Engineer: The target is a Blautia protein containing a serine aminopeptidase S33 domain: MNIAKIHVWKVPVLLYGDLADRVLIYIHGQGGRKEEAESFAEIATNYGWQVISVDLPEHGERKDKARFVPWEIIPELQKIMKSAKENWKVIGIYACSIGAYFSIQAFQNTKPDICLLVSPVLDMEDMISNMMLQAQVTEEQLKERQEIKTETGVVLSCKYLCWVREHPVKSICKETNILYGTQDEMIPYKIVKKFSEENNCRLNFVENGQPWLHTDREAVAMRKWEQTVLEESRSIIPNK

The starting binder is a nanobody, numbered sequentially along its chain: EVQLVESGGGLVQAGGSLRLSCVASGISLKYDPMAWYRQPPGNERDWVATIHWAGIKYADSVKGRFTVSRDNAKNTLYLQMNSLEPEDTATYYCWDHHRDIWGQGTLVTVSS

The predicted pose of the binder on its target:
Amino acid sequence: MNIAKIHVWKVPVLLYGDLADRVLIYIHGQGGRKEEAESFAEIATNYGWQVISVDLPEHGERKDKARFVPWEIIPELQKIMKSAKENWKVIGIYACSIGAYFSIQAFQNTKPDICLLVSPVLDMEDMISNMMLQAQVTEEQLKERQEIKTETGVVLSCKYLCWVREHPVKSICKETNILYGTQDEMIPYKIVKKFSEENNCRLNFVENGQPWLHTDREAVAMRKWEQTVLEESRSIIPNK
Amino acid sequence: EVQLVESGGGLVQAGGSLRLSCVASGISLKYDPMAWYRQPPGNERDWVATIHWAGIKYADSVKGRFTVSRDNAKNTLYLQMNSLEPEDTATYYCWDHHRDIWGQGTLVTVSS
């Protein structure tokens, strides 16, 4: 499989696979990087897709001052999508955890042809509220202090919480596929179920799957899911 | 070079306290899920605690006695160990989940 290192604007990108008419944009979660996409790209290229995988702000090879916040990430993702539309006819999204949250926010008006979401963060307000509860931080304290460091190293931000409340999450494409580990304690099943029902998503499970889906058994299940989704998408996204 | 280096181990009496550090060089720990493991003499490596952006989880055997924290400015993970018991005697390791790298370990010995 051919791998090229490029930049889209200031964003470091890995391009996987030989020239094709279709691309999947891979967006990693917190603590991730563009190199994560290699295992998925081996599958996707066998189904006629190229994969472009990006380093989000503060991750991978990023040396610039861009911050890991929605109001800086979303414009970058929108520039990446614009570049993708200039170079590929069919565009899909593969997004992990908080990367899925940013992708939904960035792409809800561009309507990618297919989405594969892994353990997606779909209710960022609930996520922030649970972090505040665990850190014993009240909303009043956060409003007064604006930013509060926690023992996990996360900085709770009033600006971030306000932004999230002002920007509701919507479905980003007609074909949305979700993979969820049934023992994922970071992302509540209720939220994933509700979003899937409201947006007619295809929800699949890794039985006893934990956050990050990282064990050998979980990886096998994830690869099988990816193959199934791409195989089934042939009838929806005609081969060119 | 990418390294994790534990320190702060030593000999302590039962009921005592000890603070372990894990300093990273060549990488940033800011967003990585991190864990503490321990290996008692002659035994397998046991999970102690995991810290990630959404929270902290502890093994039942250490809940209420051990506290994990992270200082991103110092690129350092901490394990505060209180009310130490002889069963806590082990080599303690830190682990970066996403990079699959381990520190060299630091020995903690709890005497009765």

Where does it sit?

Analyst: All structures and outcomes here are computed, not measured. The nanobody's CDR1 meets the target loops around Gln30 and Glu58. CDR2 reaches the target's helical Met127 and Met131 and its loop residues Thr152, Met186 and Trp212. CDR3 lies by the target's Gly31, Arg33, Trp212 and His214. Each trial modifies the best design so far, the parent.

Engineer: Does binding survive His97Tyr in CDR3 intact?

Analyst: Yes, it is predicted to stay about the same. Either ring rests against the target's Trp212 and His214, so tyrosine seems to do the same job. The parent stays.

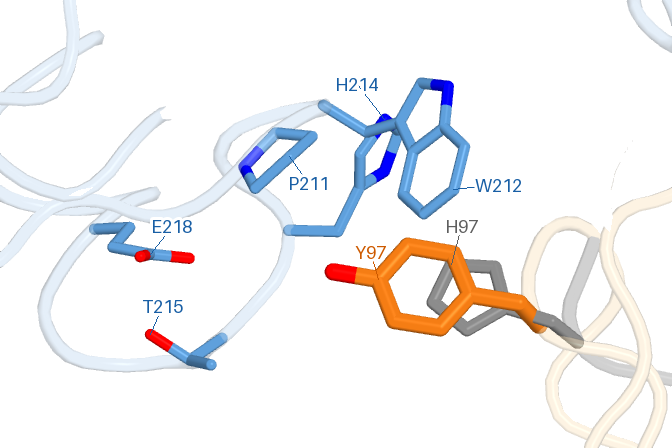
His97Tyr near the target's Trp212 and His214, with the old side chain gray, the new one orange and target residues blue. The close-ups each come from a single predicted structure, whose polar contacts are dashed; the description keeps to bonds found in a majority of the models.

Engineer: Is Ile56Asn in CDR2 a gain or a loss?

Analyst: Seemingly a loss, by the prediction, so isoleucine stays. It lies against the target's Thr152, and polar asparagine may be a poor substitute for that nonpolar contact. The variant's placement is too uncertain to show new contacts.

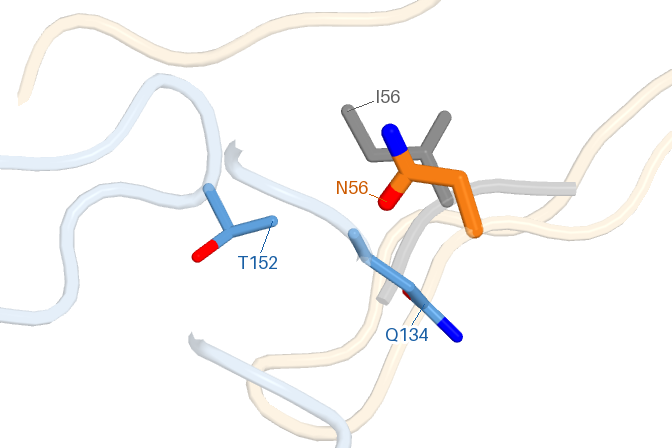
Ile56Asn with the target's Gln134 and Thr152.

Engineer: Say we put Tyr31Asn into CDR1 and Trp53His into CDR2. Gain, loss, or no real change?

Analyst: A large predicted loss, and both are dropped. Tyr31 sits against the target's Gln30, Glu58, His59 and Phe68, hydrogen bonding to Glu58, while Trp53 covers Gln30, Met127, Met131 and Met186. Shrinking both probably removes too much packing, but no reliable bound arrangement emerges, and their effects cannot be separated.

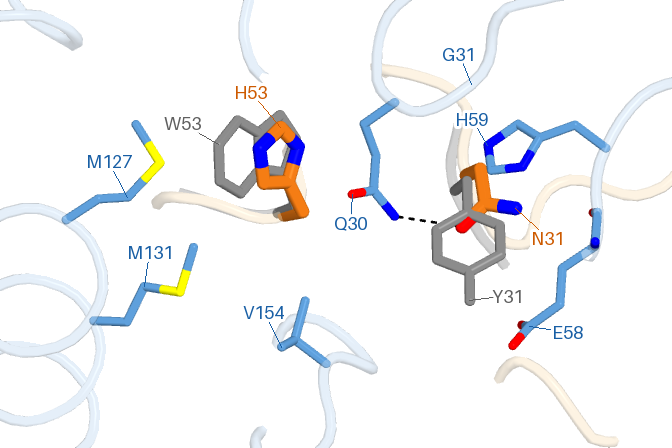
Tyr31Asn and Trp53His with the target's Gln30, Glu58, His59, Met127 and Met131.

Engineer: Would Tyr31His, with His98Asn in CDR3, strengthen the grip?

Analyst: Yes, the predicted grip strengthens, and this becomes the parent. His31 keeps tyrosine's contacts and adds a hydrogen bond to the target's Gln30. Asn98 trades packing against the target's Gly31 and Trp212 for a hydrogen bond to the Gly31 backbone. Compact polar groups may suit these loops, though either replacement could account for the gain.

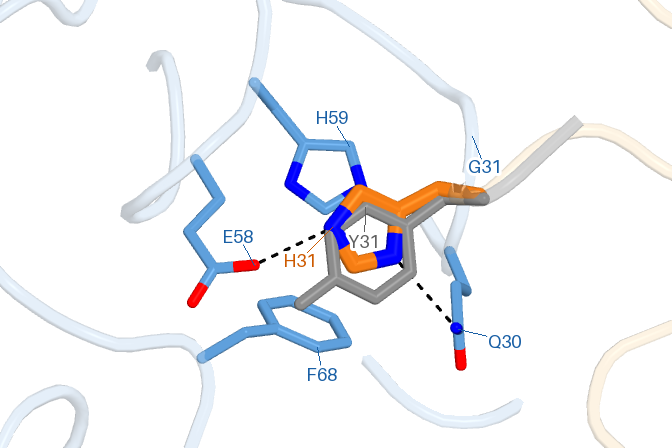
Tyr31His with the target's Gln30, Glu58, His59 and Phe68.

Engineer: Does binding survive Gly55Leu in CDR2 together with Arg99Lys in CDR3?

Analyst: Yes, and it is predicted to improve, so both carry forward. Gly55 only grazes the target's Gln134, whereas leucine sets a nonpolar side chain against Met186. The binder's neighboring Ala54 shifts from Met186 to Met131. Arg99 sits near the target's similarly charged Arg33, while lysine has no lasting contact. Added packing or reduced repulsion could each contribute.

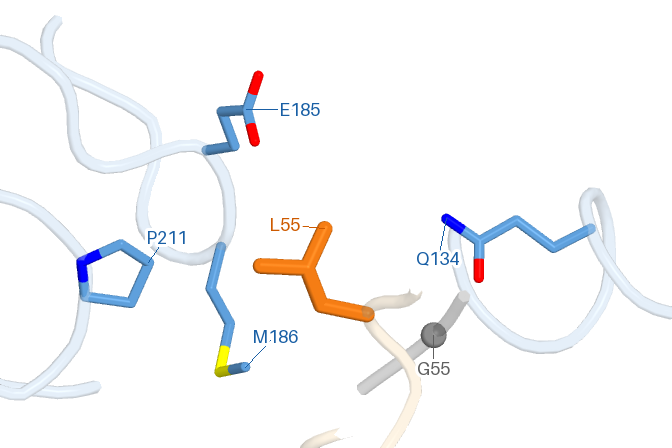
Gly55Leu with the target's Gln134, Glu185, Met186 and Pro211.

Engineer: Is the reversal, Lys99Arg, a gain or a loss?

Analyst: Seemingly a gain in predicted binding, giving a new parent. Arginine returns beside the target's Arg33, and the binder's His31 regains packing against Glu58, while hydrogen bonds to the target's Gln30 and Gly153 disappear. These contacts don't explain the gain. With arginine restored, though, the earlier improvement can be credited to Leu55.

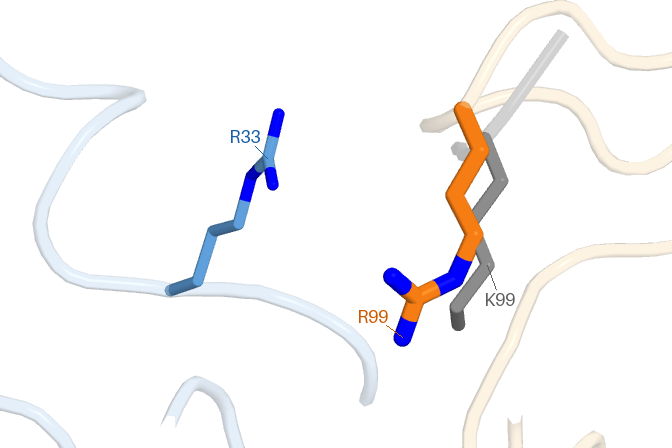
Lys99Arg with the target's Arg33.

Engineer: Say we engineer Ile51Leu and Ala54His into CDR2. What happens?

Analyst: A predicted gain, and both join the parent. Leu51 touches the target's Thr152 just as isoleucine does. His54 keeps alanine's Met131 contact and backbone hydrogen bond to Gln134, and also reaches Met127 and Met186. Flexible methionines can mold around a ring, which makes His54 a plausible cause, although it is not tested alone.

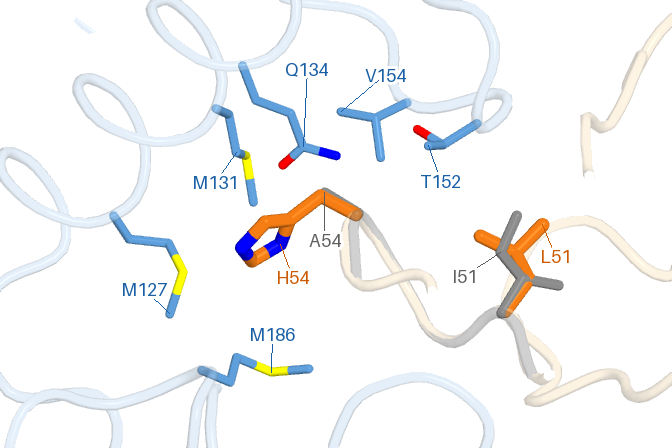
Ala54His and Ile51Leu with the target's Met127, Met131, Gln134, Thr152 and Met186.

Engineer: Would His52Arg and Leu55Phe, both in CDR2, tighten the hold?

Analyst: No, the modelled hold weakens, and the parent stands. His52 fits against the target's Gln30, Met186 and Trp212. Arginine keeps only Trp212 of these, reaching over to hydrogen bond with His214. Phe55 retains leucine's contact with the target's Glu185 but loses Met186 and Pro211. The new bond apparently cannot repay the lost packing.

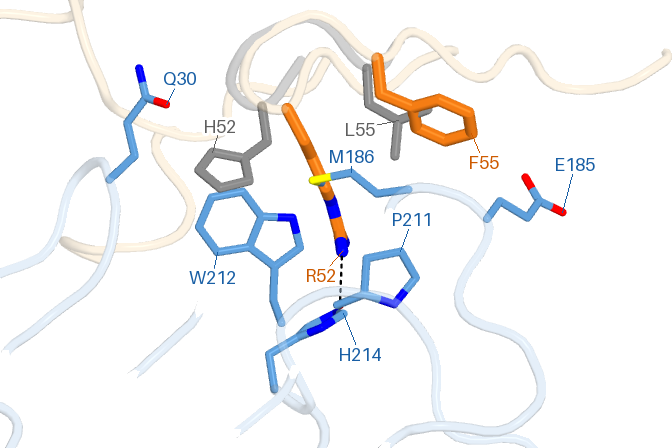
His52Arg and Leu55Phe with the target's Gln30, Glu185, Met186, Pro211, Trp212 and His214.

Engineer: Does binding come through His97Gly and Asn98Lys in CDR3 intact?

Analyst: No, it is predicted to weaken, so neither is kept. Glycine gives up the ring that touches the target's His214. Lys98 lies against the target's Gly31 and forms a salt bridge with Glu36, but lacks asparagine's hydrogen bond to the Gly31 backbone. A salt bridge on a flexible side chain may be too little compensation.

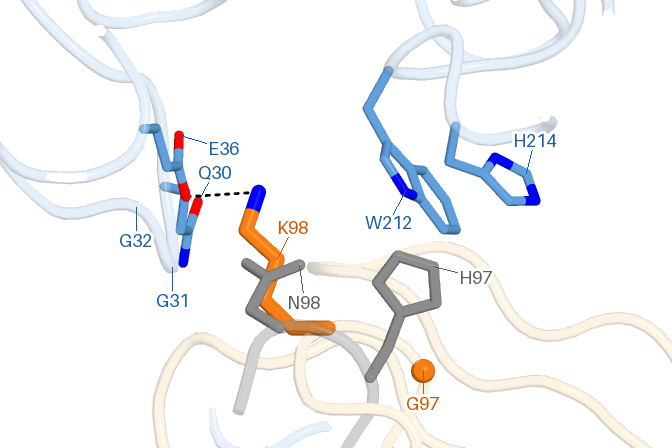
Asn98Lys and His97Gly with the target's Gly31, Glu36, Trp212 and His214.

Engineer: Do Leu51Ile and Asn98Tyr amount to a gain or a loss?

Analyst: Seemingly a loss in the prediction, leaving the parent unchanged. Position 51 touches the target's Thr152 either way. Tyr98 lies across the target's Gly31 and Gly32 without asparagine's hydrogen bond. As in the previous trial, the binder's His52 also leaves Gln30. That recurrence suggests Asn98 matters, but both trials include another replacement.

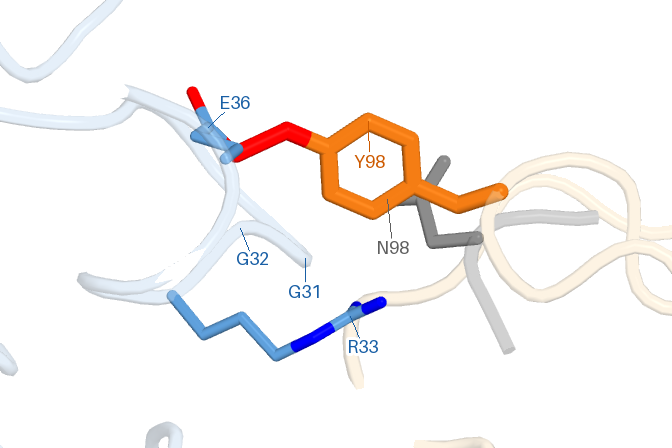
Asn98Tyr with the target's Gly31, Gly32, Arg33 and Glu36.

Engineer: Say we combine Asp32Glu in CDR1 with Leu55Trp. Gain, loss, or no real change?

Analyst: A predicted gain, making this the parent. Either acid at position 32 merely brushes the target's Gly31. Trp55 keeps leucine's contacts with the target's Met186 and Pro211, extends to Trp212 and His214, and hydrogen bonds to Glu185. The binder's His97 also gains a hydrogen bond to the His214 backbone. Tryptophan's broad ring and hydrogen bond donor seem suited to this mixed surface, though Glu32 could contribute.

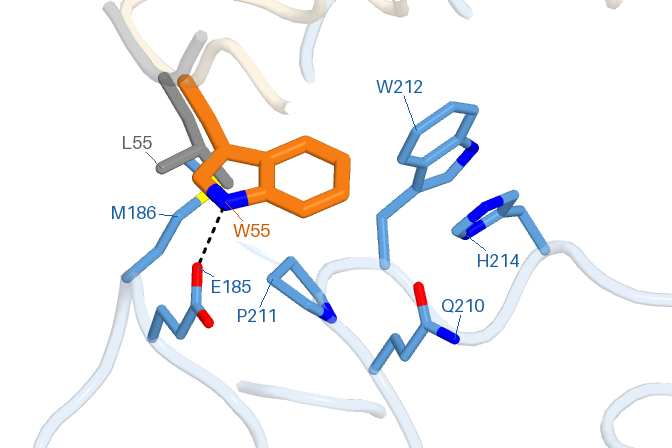
Leu55Trp with the target's Glu185, Met186, Pro211, Trp212 and His214.

Engineer: Would His52Thr with His54Met strengthen the grip?

Analyst: No, the predicted grip is much weaker, and both histidines stay. Thr52 touches the target's Met186 instead of Gln30 and Trp212. Met54 keeps the target's Met127 and Met131 and adds Met186, but loses the backbone hydrogen bond to Gln134. The binder's Trp53 also loses the target's Ile98 and Val121, suggesting that the flanking rings help seat it.

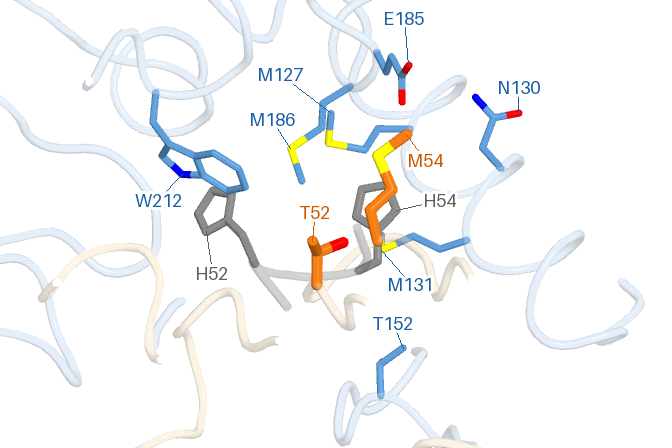
His54Met and His52Thr with the target's Met127, Met131, Met186 and Trp212.

Engineer: Does binding survive Thr50Ala in CDR2 plus Arg99Gln intact?

Analyst: No, it weakens in the model, so the parent remains. Ala50 still touches the target's Trp212, with less side chain to offer. Glutamine removes the like charge beside the target's Arg33, but also most of arginine's packing there. The binder's Trp55 loses His214 and its His97 loses Trp212, so that patch may be loosening.

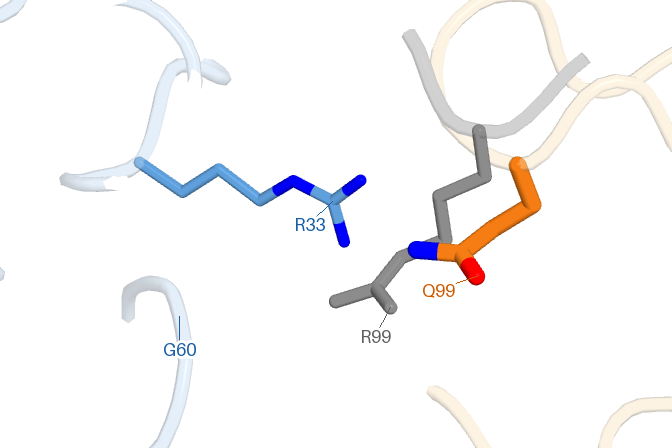
Arg99Gln with the target's Arg33 and Gly60.

Engineer: Is His54Phe with Arg99Gln a gain or a loss?

Analyst: Seemingly neither: predicted binding is about level, and the parent is retained. Phe54 preserves histidine's contacts with the target's Met127, Met131 and Gln134, and adds Met186. Gln99 again only skims Arg33. This points toward Thr50Ala as the cause of the previous loss, unless phenylalanine is offsetting a cost from glutamine.

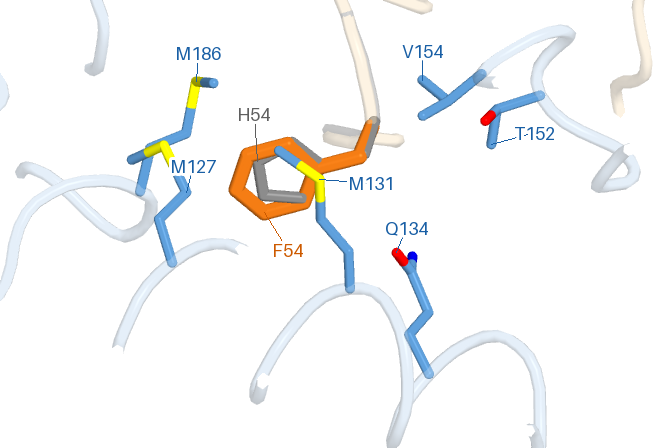
His54Phe with the target's Met127, Met131, Gln134 and Met186.

Engineer: Say we build in Leu51Tyr and His52Phe. How does binding fare?

Analyst: A large predicted loss, and neither is kept. Tyr51 retains the target's Thr152 and adds a hydrogen bond to its backbone. Phe52 keeps Gln30 and Trp212 and adds Met186. Yet the binder's Trp53 loses Met131, His54 loses its bond to Gln134, and Trp55 loses His214. The extra bulk may displace CDR2, outweighing even a new salt bridge from the binder's Asp71 to the target's Lys149.

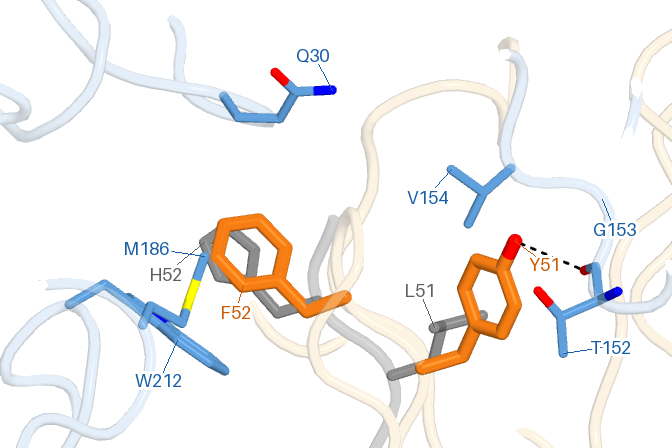
His52Phe and Leu51Tyr with the target's Gln30, Thr152, Met186 and Trp212.

Engineer: Which design is best overall?

Analyst: The one carrying Tyr31His, Asp32Glu, Ile51Leu, Ala54His, Gly55Trp and His98Asn. It is predicted to bind far better than the start, with a confidently modelled interface. Its sequence is: EVQLVESGGGLVQAGGSLRLSCVASGISLKHEPMAWYRQPPGNERDWVATLHWHWIKYADSVKGRFTVSRDNAKNTLYLQMNSLEPEDTATYYCWDHNRDIWGQGTLVTVSS

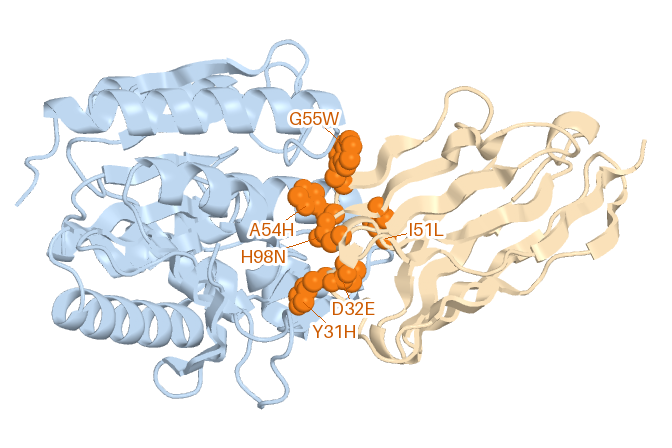
The final complex, with the target pale blue, the binder pale orange and side chains that differ from the start as orange spheres.

Engineer: What does this target want from a binder?

Analyst: The predictions favor a run of rings in CDR2. Trp53 nestles among the target's methionines, histidine or phenylalanine at 54 covers Met127 and Met131, and Trp55 spans Met186 to His214 while bonding to Glu185. His52 and Thr50 sit against Trp212, with aliphatic side chains at 51 and 56 against Thr152.

Around that core, they favor polar partners: Lys30 and His31 for the target's Glu58, and Asn98 for its Gly31 backbone. Position 97 takes histidine or tyrosine beside His214, and arginine does better than lysine at 99 despite the nearby positive charge. The binder's framework residues Arg70 and Asn72 hydrogen bond to the target's backbone from Glu151 to Gly153.

The predictions disfavor asparagine at 56. Less certainly, since these replacements come in pairs, they argue against shrinking Thr50, Trp53 or His97, replacing His52, or placing long or bulky side chains at 98. Above all, avoid gaining a local contact at the expense of CDR2's overall fit.